Interviewer: Which surface does the binder cover on this target, a phage head closure protein from Hymenobacter, or possibly one domain of it?
The target sequence: MSNIGKRDRQIQLQAPAPAAQDAFGQPVGAPTYADQGTEFAQVIYPTAGQELVQAAQQTAVQPVQFVLRYRADVRPTWQIDFEGTLHLITAVTEIGRRQGLTLTTQRRG
The starting minibinder: SDEAAADRIYREYSAEFRRENAELVAGLSPEEFEAVFRRAALNFVRWMRALGLPPDRDVMQHYIIDQFRVYLAKRQ

Designer: It covers several strands and neighboring loops. Its second helix, third helix and the loop between them lie over target P31, R75, P76, T77, L88, T90 and R108. The structures and all effects on binding are computed, not measured, and reflect a model's judgment of the interface.

Interviewer: The first round tries L51N/V59F/R69Y. What do those binder residues touch?

Designer: In the second helix, L51 rests against target R108. In the third, V59 contacts target T77, L88 and T90, and R69 sits near the like-charged target R75. Predicted binding is greatly reduced, with no reliable placement of the binder. Phenylalanine may crowd the valine's site, but the mutations can't be separated.

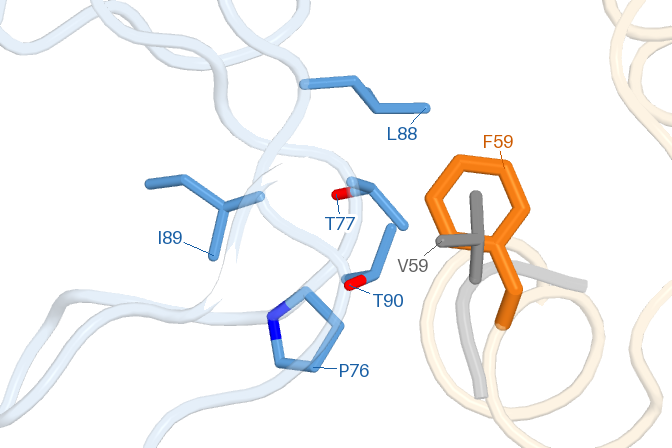
V59F beside target T77, L88 and T90, with the old side chain gray, the new one orange and target residues blue. Only one of the repeated predictions is pictured each time, with dashes for its possible hydrogen bonds; the description keeps to bonds found in a majority of the models.

Interviewer: What about L51F/Y63G/K74I?

Designer: Besides L51, this changes third-helix Y63 and K74, which graze target T77 and Q21 respectively. It scores far below the baseline, still the starting design. No dependable complex emerges; glycine may weaken the helix.

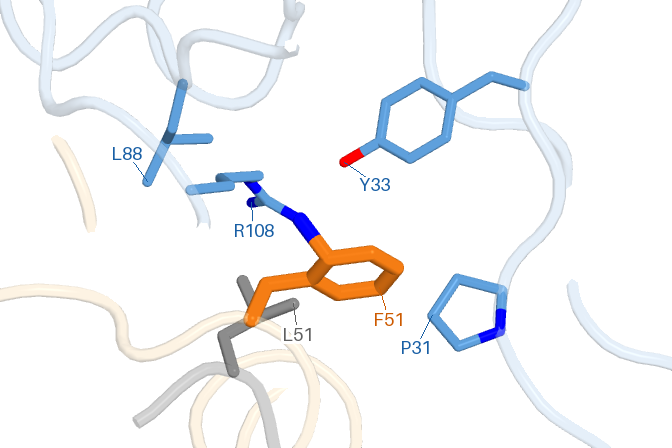
L51F near target L88 and R108.

Interviewer: And L51P/H62S/Y63F?

Designer: The new position is third-helix H62, which lies against target R75 and P76. The set is expected to hurt badly, and the binder's position becomes uncertain. Proline could disrupt the second helix.

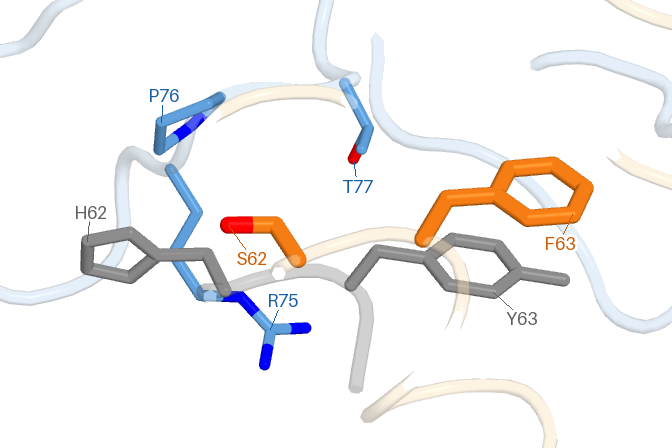
H62S and Y63F with target R75, P76 and T77.

Interviewer: W47Y/D56E/V59I keeps each residue's character. How does it fare?

Designer: Second-helix W47 covers target P31, T77 and L88, while loop residue D56 meets target T90 alongside V59. The design ranks much lower, without a trustworthy arrangement. Exact shape may matter here as much as chemical class.

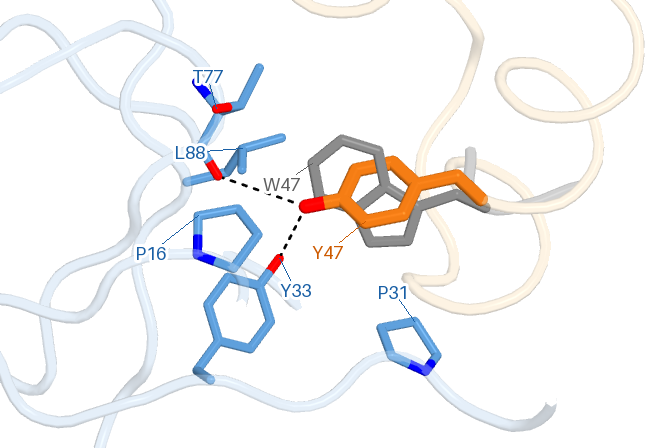
W47Y near target P31, T77 and L88.

Interviewer: Next is L53H/V59M/H62Y.

Designer: Loop residue L53 shares target L88 with V59, and H62 borders that patch. This is predicted to diminish binding sharply, leaving no credible fit. Changing two nonpolar partners of target L88 may be the trouble.

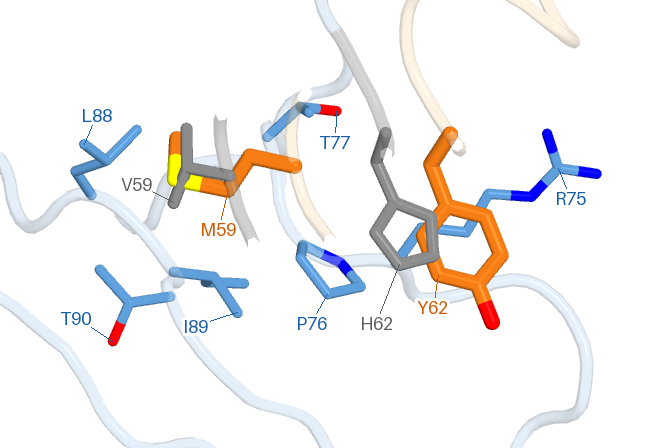
V59M and H62Y with target R75, P76, T77, L88 and T90.

Interviewer: Suppose the third helix gains acidic residues, with H62E/Y63H/R69E?

Designer: H62 and R69 both neighbor target R75, and Y63 skims target T77. The result scores below the baseline. E62 forms a salt bridge with target R75, H63 still skims T77, and E69 has no stable partner. Those favorable-looking charges don't explain the drop.

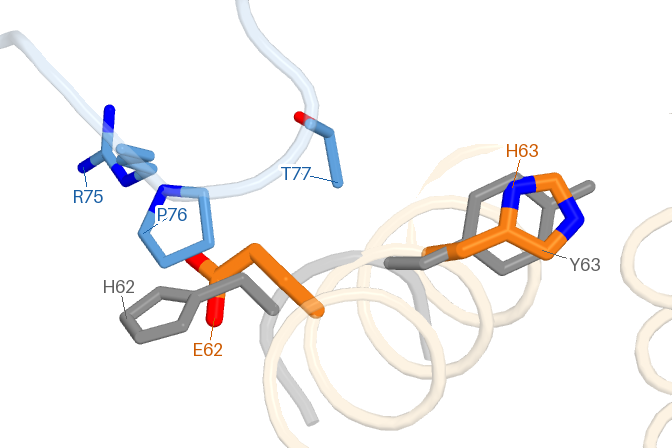
H62E and Y63H beside target R75, P76 and T77.

Interviewer: What happens with R39I/D56N/D58V?

Designer: Second-helix R39 brushes the target loop around Q21 and Q26. D56 touches target T90, and third-helix D58 touches target P76. Predicted binding is essentially unchanged. N56 and V58 keep those partners, while I39 brushes target F24 and G25. Binder L53 gains target R108 as H62 loses target R75, so the shifts may cancel.

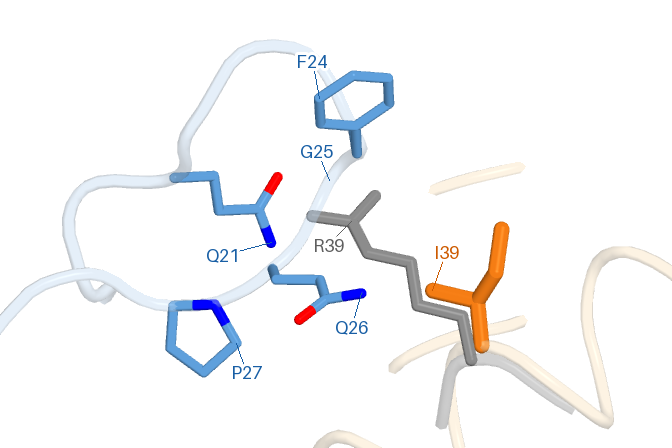
R39I by target Q21, F24, G25 and Q26.

Interviewer: And L51Y/R69G?

Designer: These replace the leucine on target R108 and the arginine near target R75. The pair ranks lower. Y51 hydrogen-bonds to target Q79 and contacts L88 and R108, while G69 has no lasting contact. Glycine's cost to the helix might outweigh the added contacts.

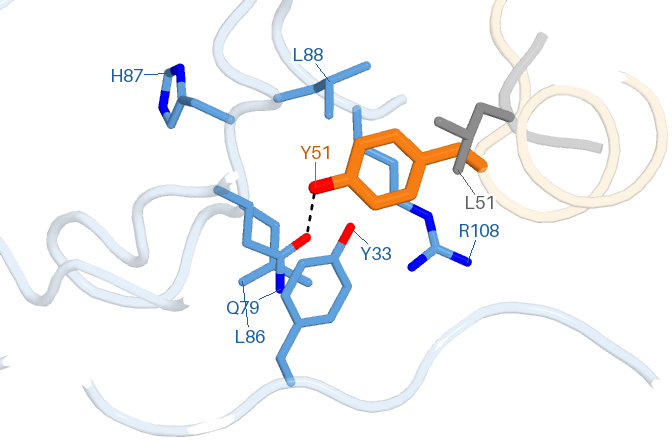
L51Y with target Q79, L88 and R108.

Interviewer: How about L53M/V59E/D66N?

Designer: L53 and V59 lie on target L88, and third-helix D66 lightly touches target R75 and T77. This is expected to hurt severely, and no convincing complex forms. Burying a charge at 59 is a plausible cause.

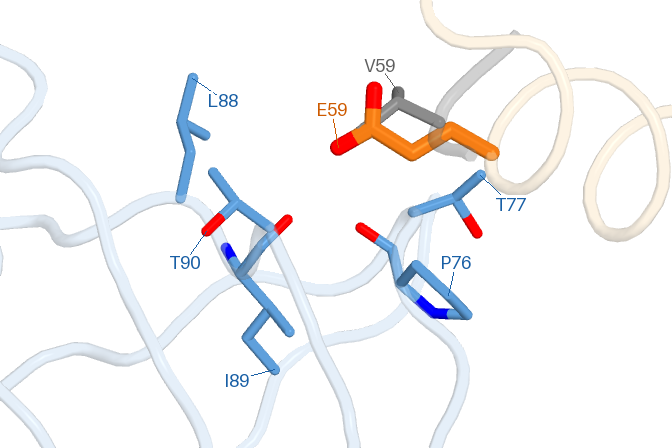
V59E against target T77, L88 and T90.

Interviewer: What does D56N/D58N do?

Designer: It turns the aspartates on target T90 and P76 into neutral amides. Predicted binding is improved, and this becomes the baseline. Both contacts persist, and N58 adds a hydrogen bond to the backbone of target T90. Asparagine can donate such a bond, unlike charged aspartate or valine. That may explain why the earlier set with D56N and D58V makes no headway.

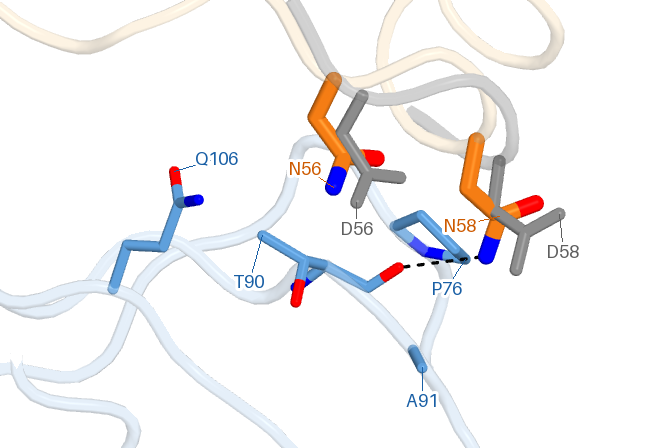
D58N and D56N near target P76 and T90.

Interviewer: From that baseline, R39M/L51R/L53Q?

Designer: R39 has no steady partner here, L51 meets target R108, and L53 meets target L88 and Q106. The design scores far lower and lacks a reliable placement. Losing both leucines probably strips nonpolar packing, and R51 could repel target R108.

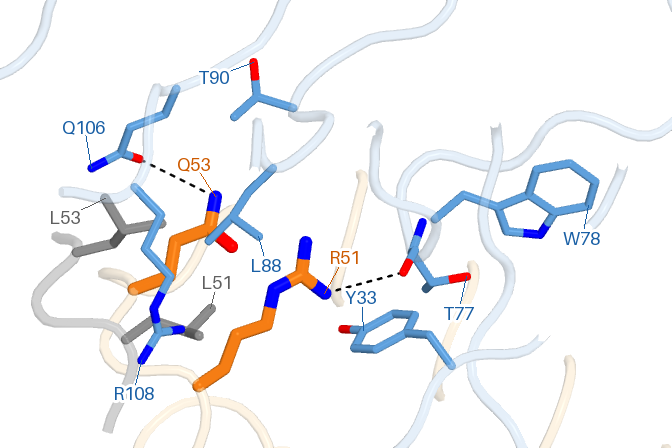
L51R and L53Q with target L88, Q106 and R108.

Interviewer: Then A35E/N58D/R69E?

Designer: Second-helix A35 has no regular contact, N58 bonds to target T90, and R69 remains near target R75. This is predicted to diminish binding. D58 loses the bond and only grazes target P76 and T90, E69 grazes target R75, and E35 finds no partner. That supports a role for N58 without isolating it.

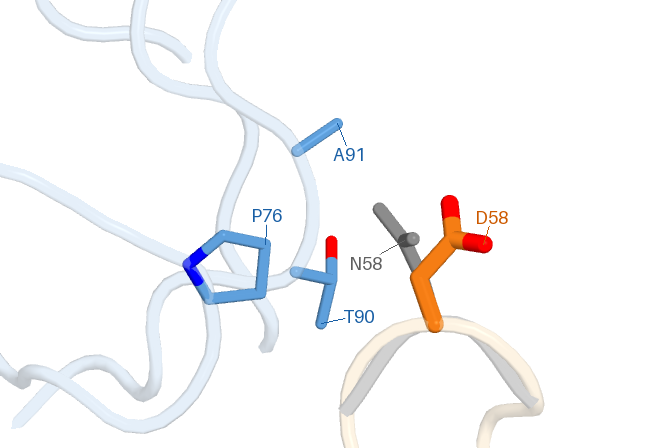
N58D near target P76 and T90.

Interviewer: What of V59H/I65E/D66E?

Designer: V59 occupies its usual site, neighboring I65 makes no stable target contact, and D66 now has a salt bridge with target R75. Predicted binding is heavily reduced, and the fit is unresolved. Histidine may be too large and polar for position 59.

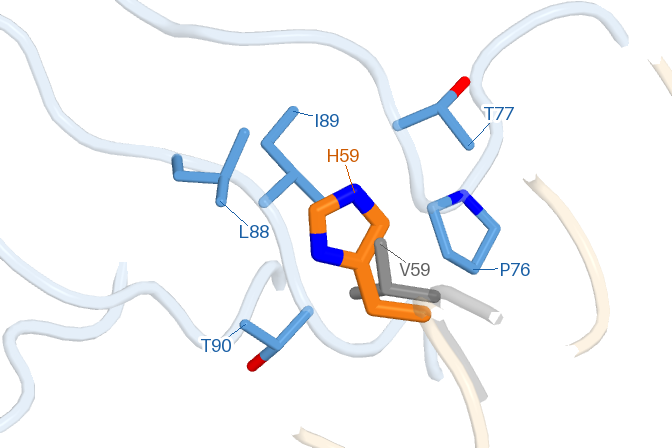
V59H against target T77, L88 and T90.

Interviewer: And S14G/A40F/Y63F?

Designer: First-helix S14 and second-helix A40 have no steady target contacts, and Y63 only skims target T77. The set is expected to help, so all three carry forward into the baseline. Their own contacts stay the same. Elsewhere, L51 gains target L88 and a backbone hydrogen bond to target R108, L53 gains R108, and W47 loses L88. The binder may settle differently, but no single mutation can take credit.

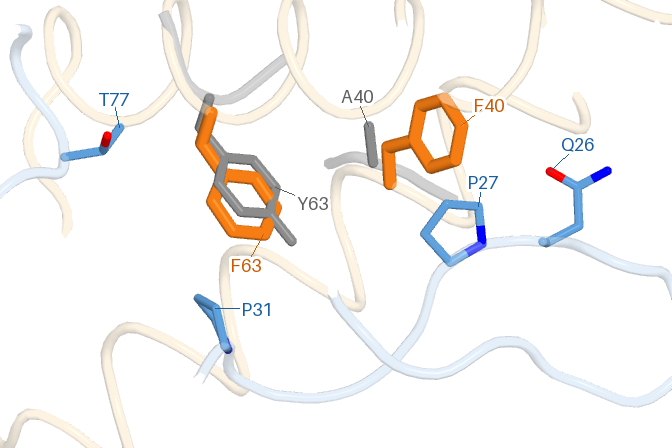
Y63F and A40F with target Q26, P27, P31 and T77.

Interviewer: Now E31A/H62Y?

Designer: The binder's E31, in the second helix, has no consistent partner, and H62 rests on target P76. The pair ranks about level with the baseline. A31 remains unpartnered, while Y62 keeps target P76 and adds R75. Either ring seems acceptable there.

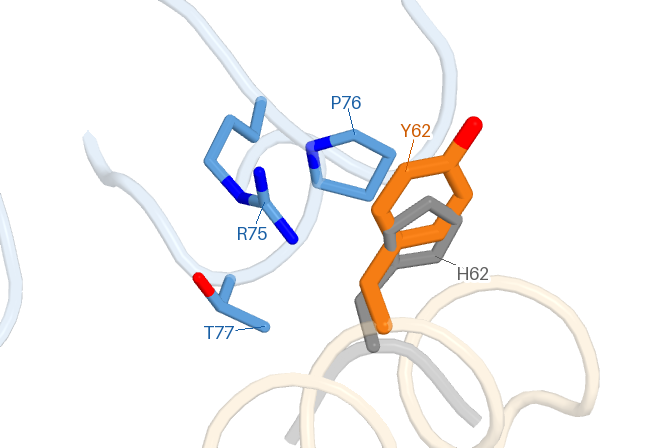
H62Y beside target R75 and P76.

Interviewer: What about A50G/K74R?

Designer: Second-helix A50 just reaches target R108, and K74 just reaches target Q21. Predicted binding hardly moves, so the baseline stays. G50 keeps its light touch, and R74 hydrogen-bonds to target Q21 and lies against G25. An exposed bond may add little because water competes for it.

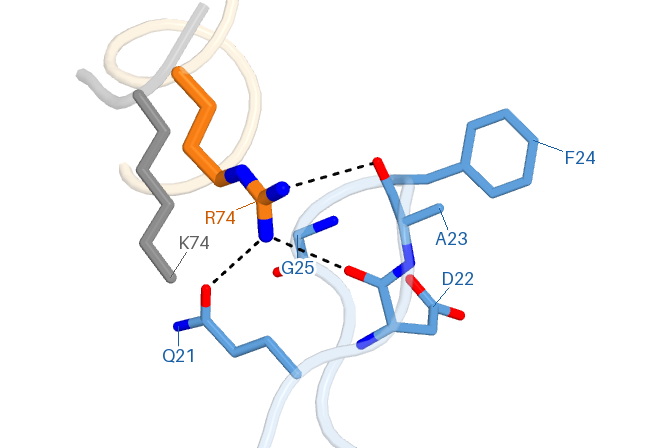
K74R with target Q21 and G25.

Interviewer: And R39F/F63P?

Designer: In this baseline R39 forms a salt bridge with target D22 and leans on Q26, while F63 skims target T77. The pair scores far below it, with no dependable complex. Phenylalanine can't make that bridge, and proline probably distorts the third helix.

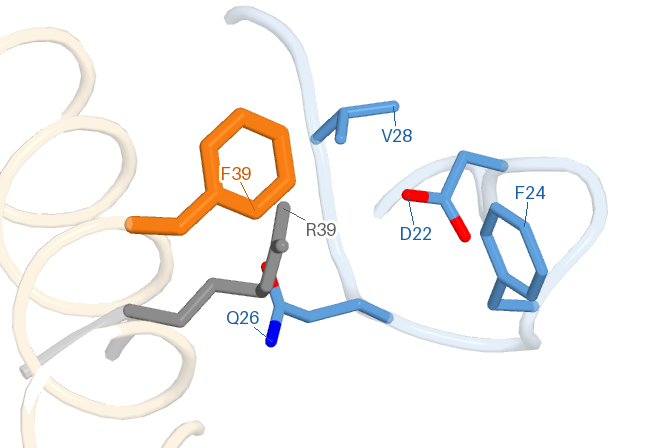
R39F near target D22 and Q26.

Interviewer: How does W47A/N56Q/Q67L fare?

Designer: W47 covers target P31 and T77, N56 touches target T90, and third-helix Q67 has no steady contact. This is expected to hurt greatly, and the binder's placement is uncertain. Removing the large ring likely leaves a gap.

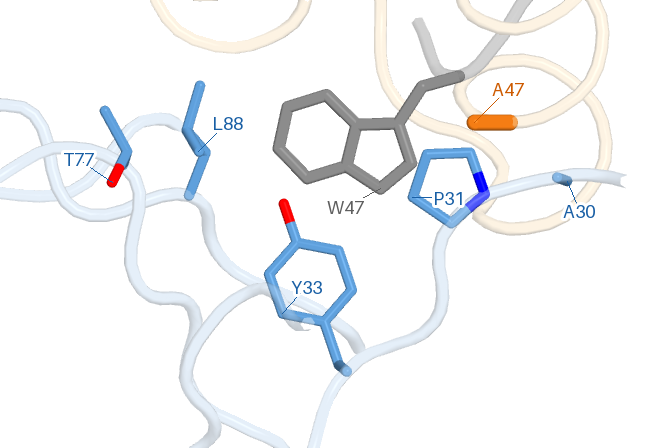
W47A near target P31 and T77.

Interviewer: And V59I/H62E?

Designer: V59 sits on target T77, L88 and T90, and H62 on target P76. The pair ranks far lower. Both replacements keep those partners, so the contacts don't explain it. Each also appears in an earlier lower-ranking set, and either could be responsible.

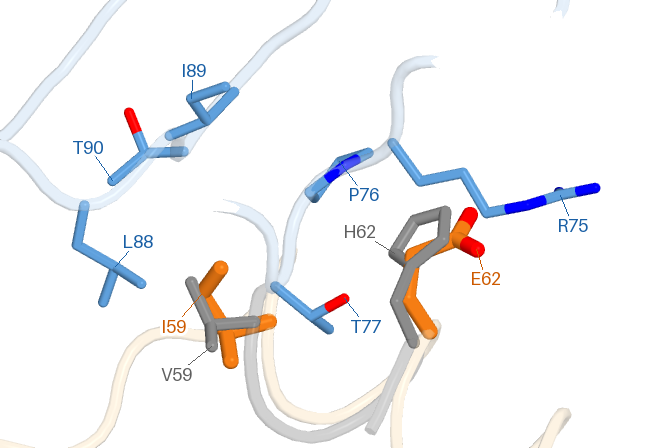
V59I and H62E with target P76, T77, L88 and T90.

Interviewer: Which design comes out best overall?

Designer: The one carrying S14G/A40F/D56N/D58N/Y63F. It ranks far above the start, with a confidently predicted interface.
Its sequence: SDEAAADRIYREYGAEFRRENAELVAGLSPEEFEAVFRRFALNFVRWMRALGLPPNRNVMQHFIIDQFRVYLAKRQ

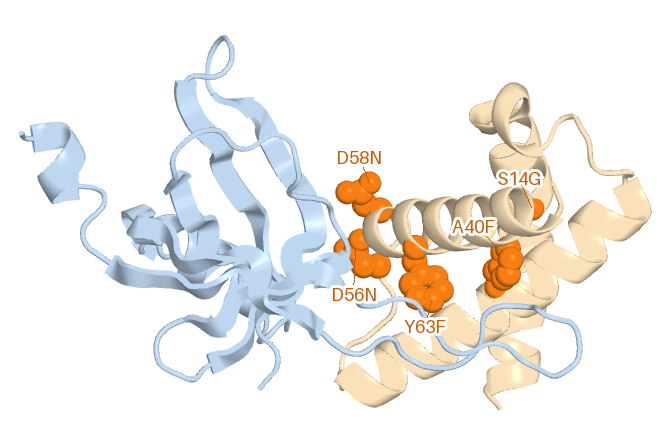
The whole final complex, with the target pale blue, the binder pale orange and side chains that differ from the start as orange spheres.

Interviewer: So what does this target want from a binder?

Designer: The predictions favor nonpolar cover for target L88, supplied by binder M48, L51, L53 and V59, with W47 over target P31 and T77. Every set changing W47, L51, L53 or V59 ranks lower, though always with other mutations present. So they favor a large ring at 47, leucines at 51 and 53, and a compact valine at 59.

Around that core, they favor asparagines at 56 and 58 by target T90, and histidine or tyrosine at 62 on target P76. Binder R39 and D66 supply salt bridges to target D22 and R75. The predictions argue against bulk or charge at 59, glutamate at 62 and proline within the helices. They also caution against trusting one attractive contact: an added bond can leave predicted binding no better, and removing the like charge at 69 never comes with a gain.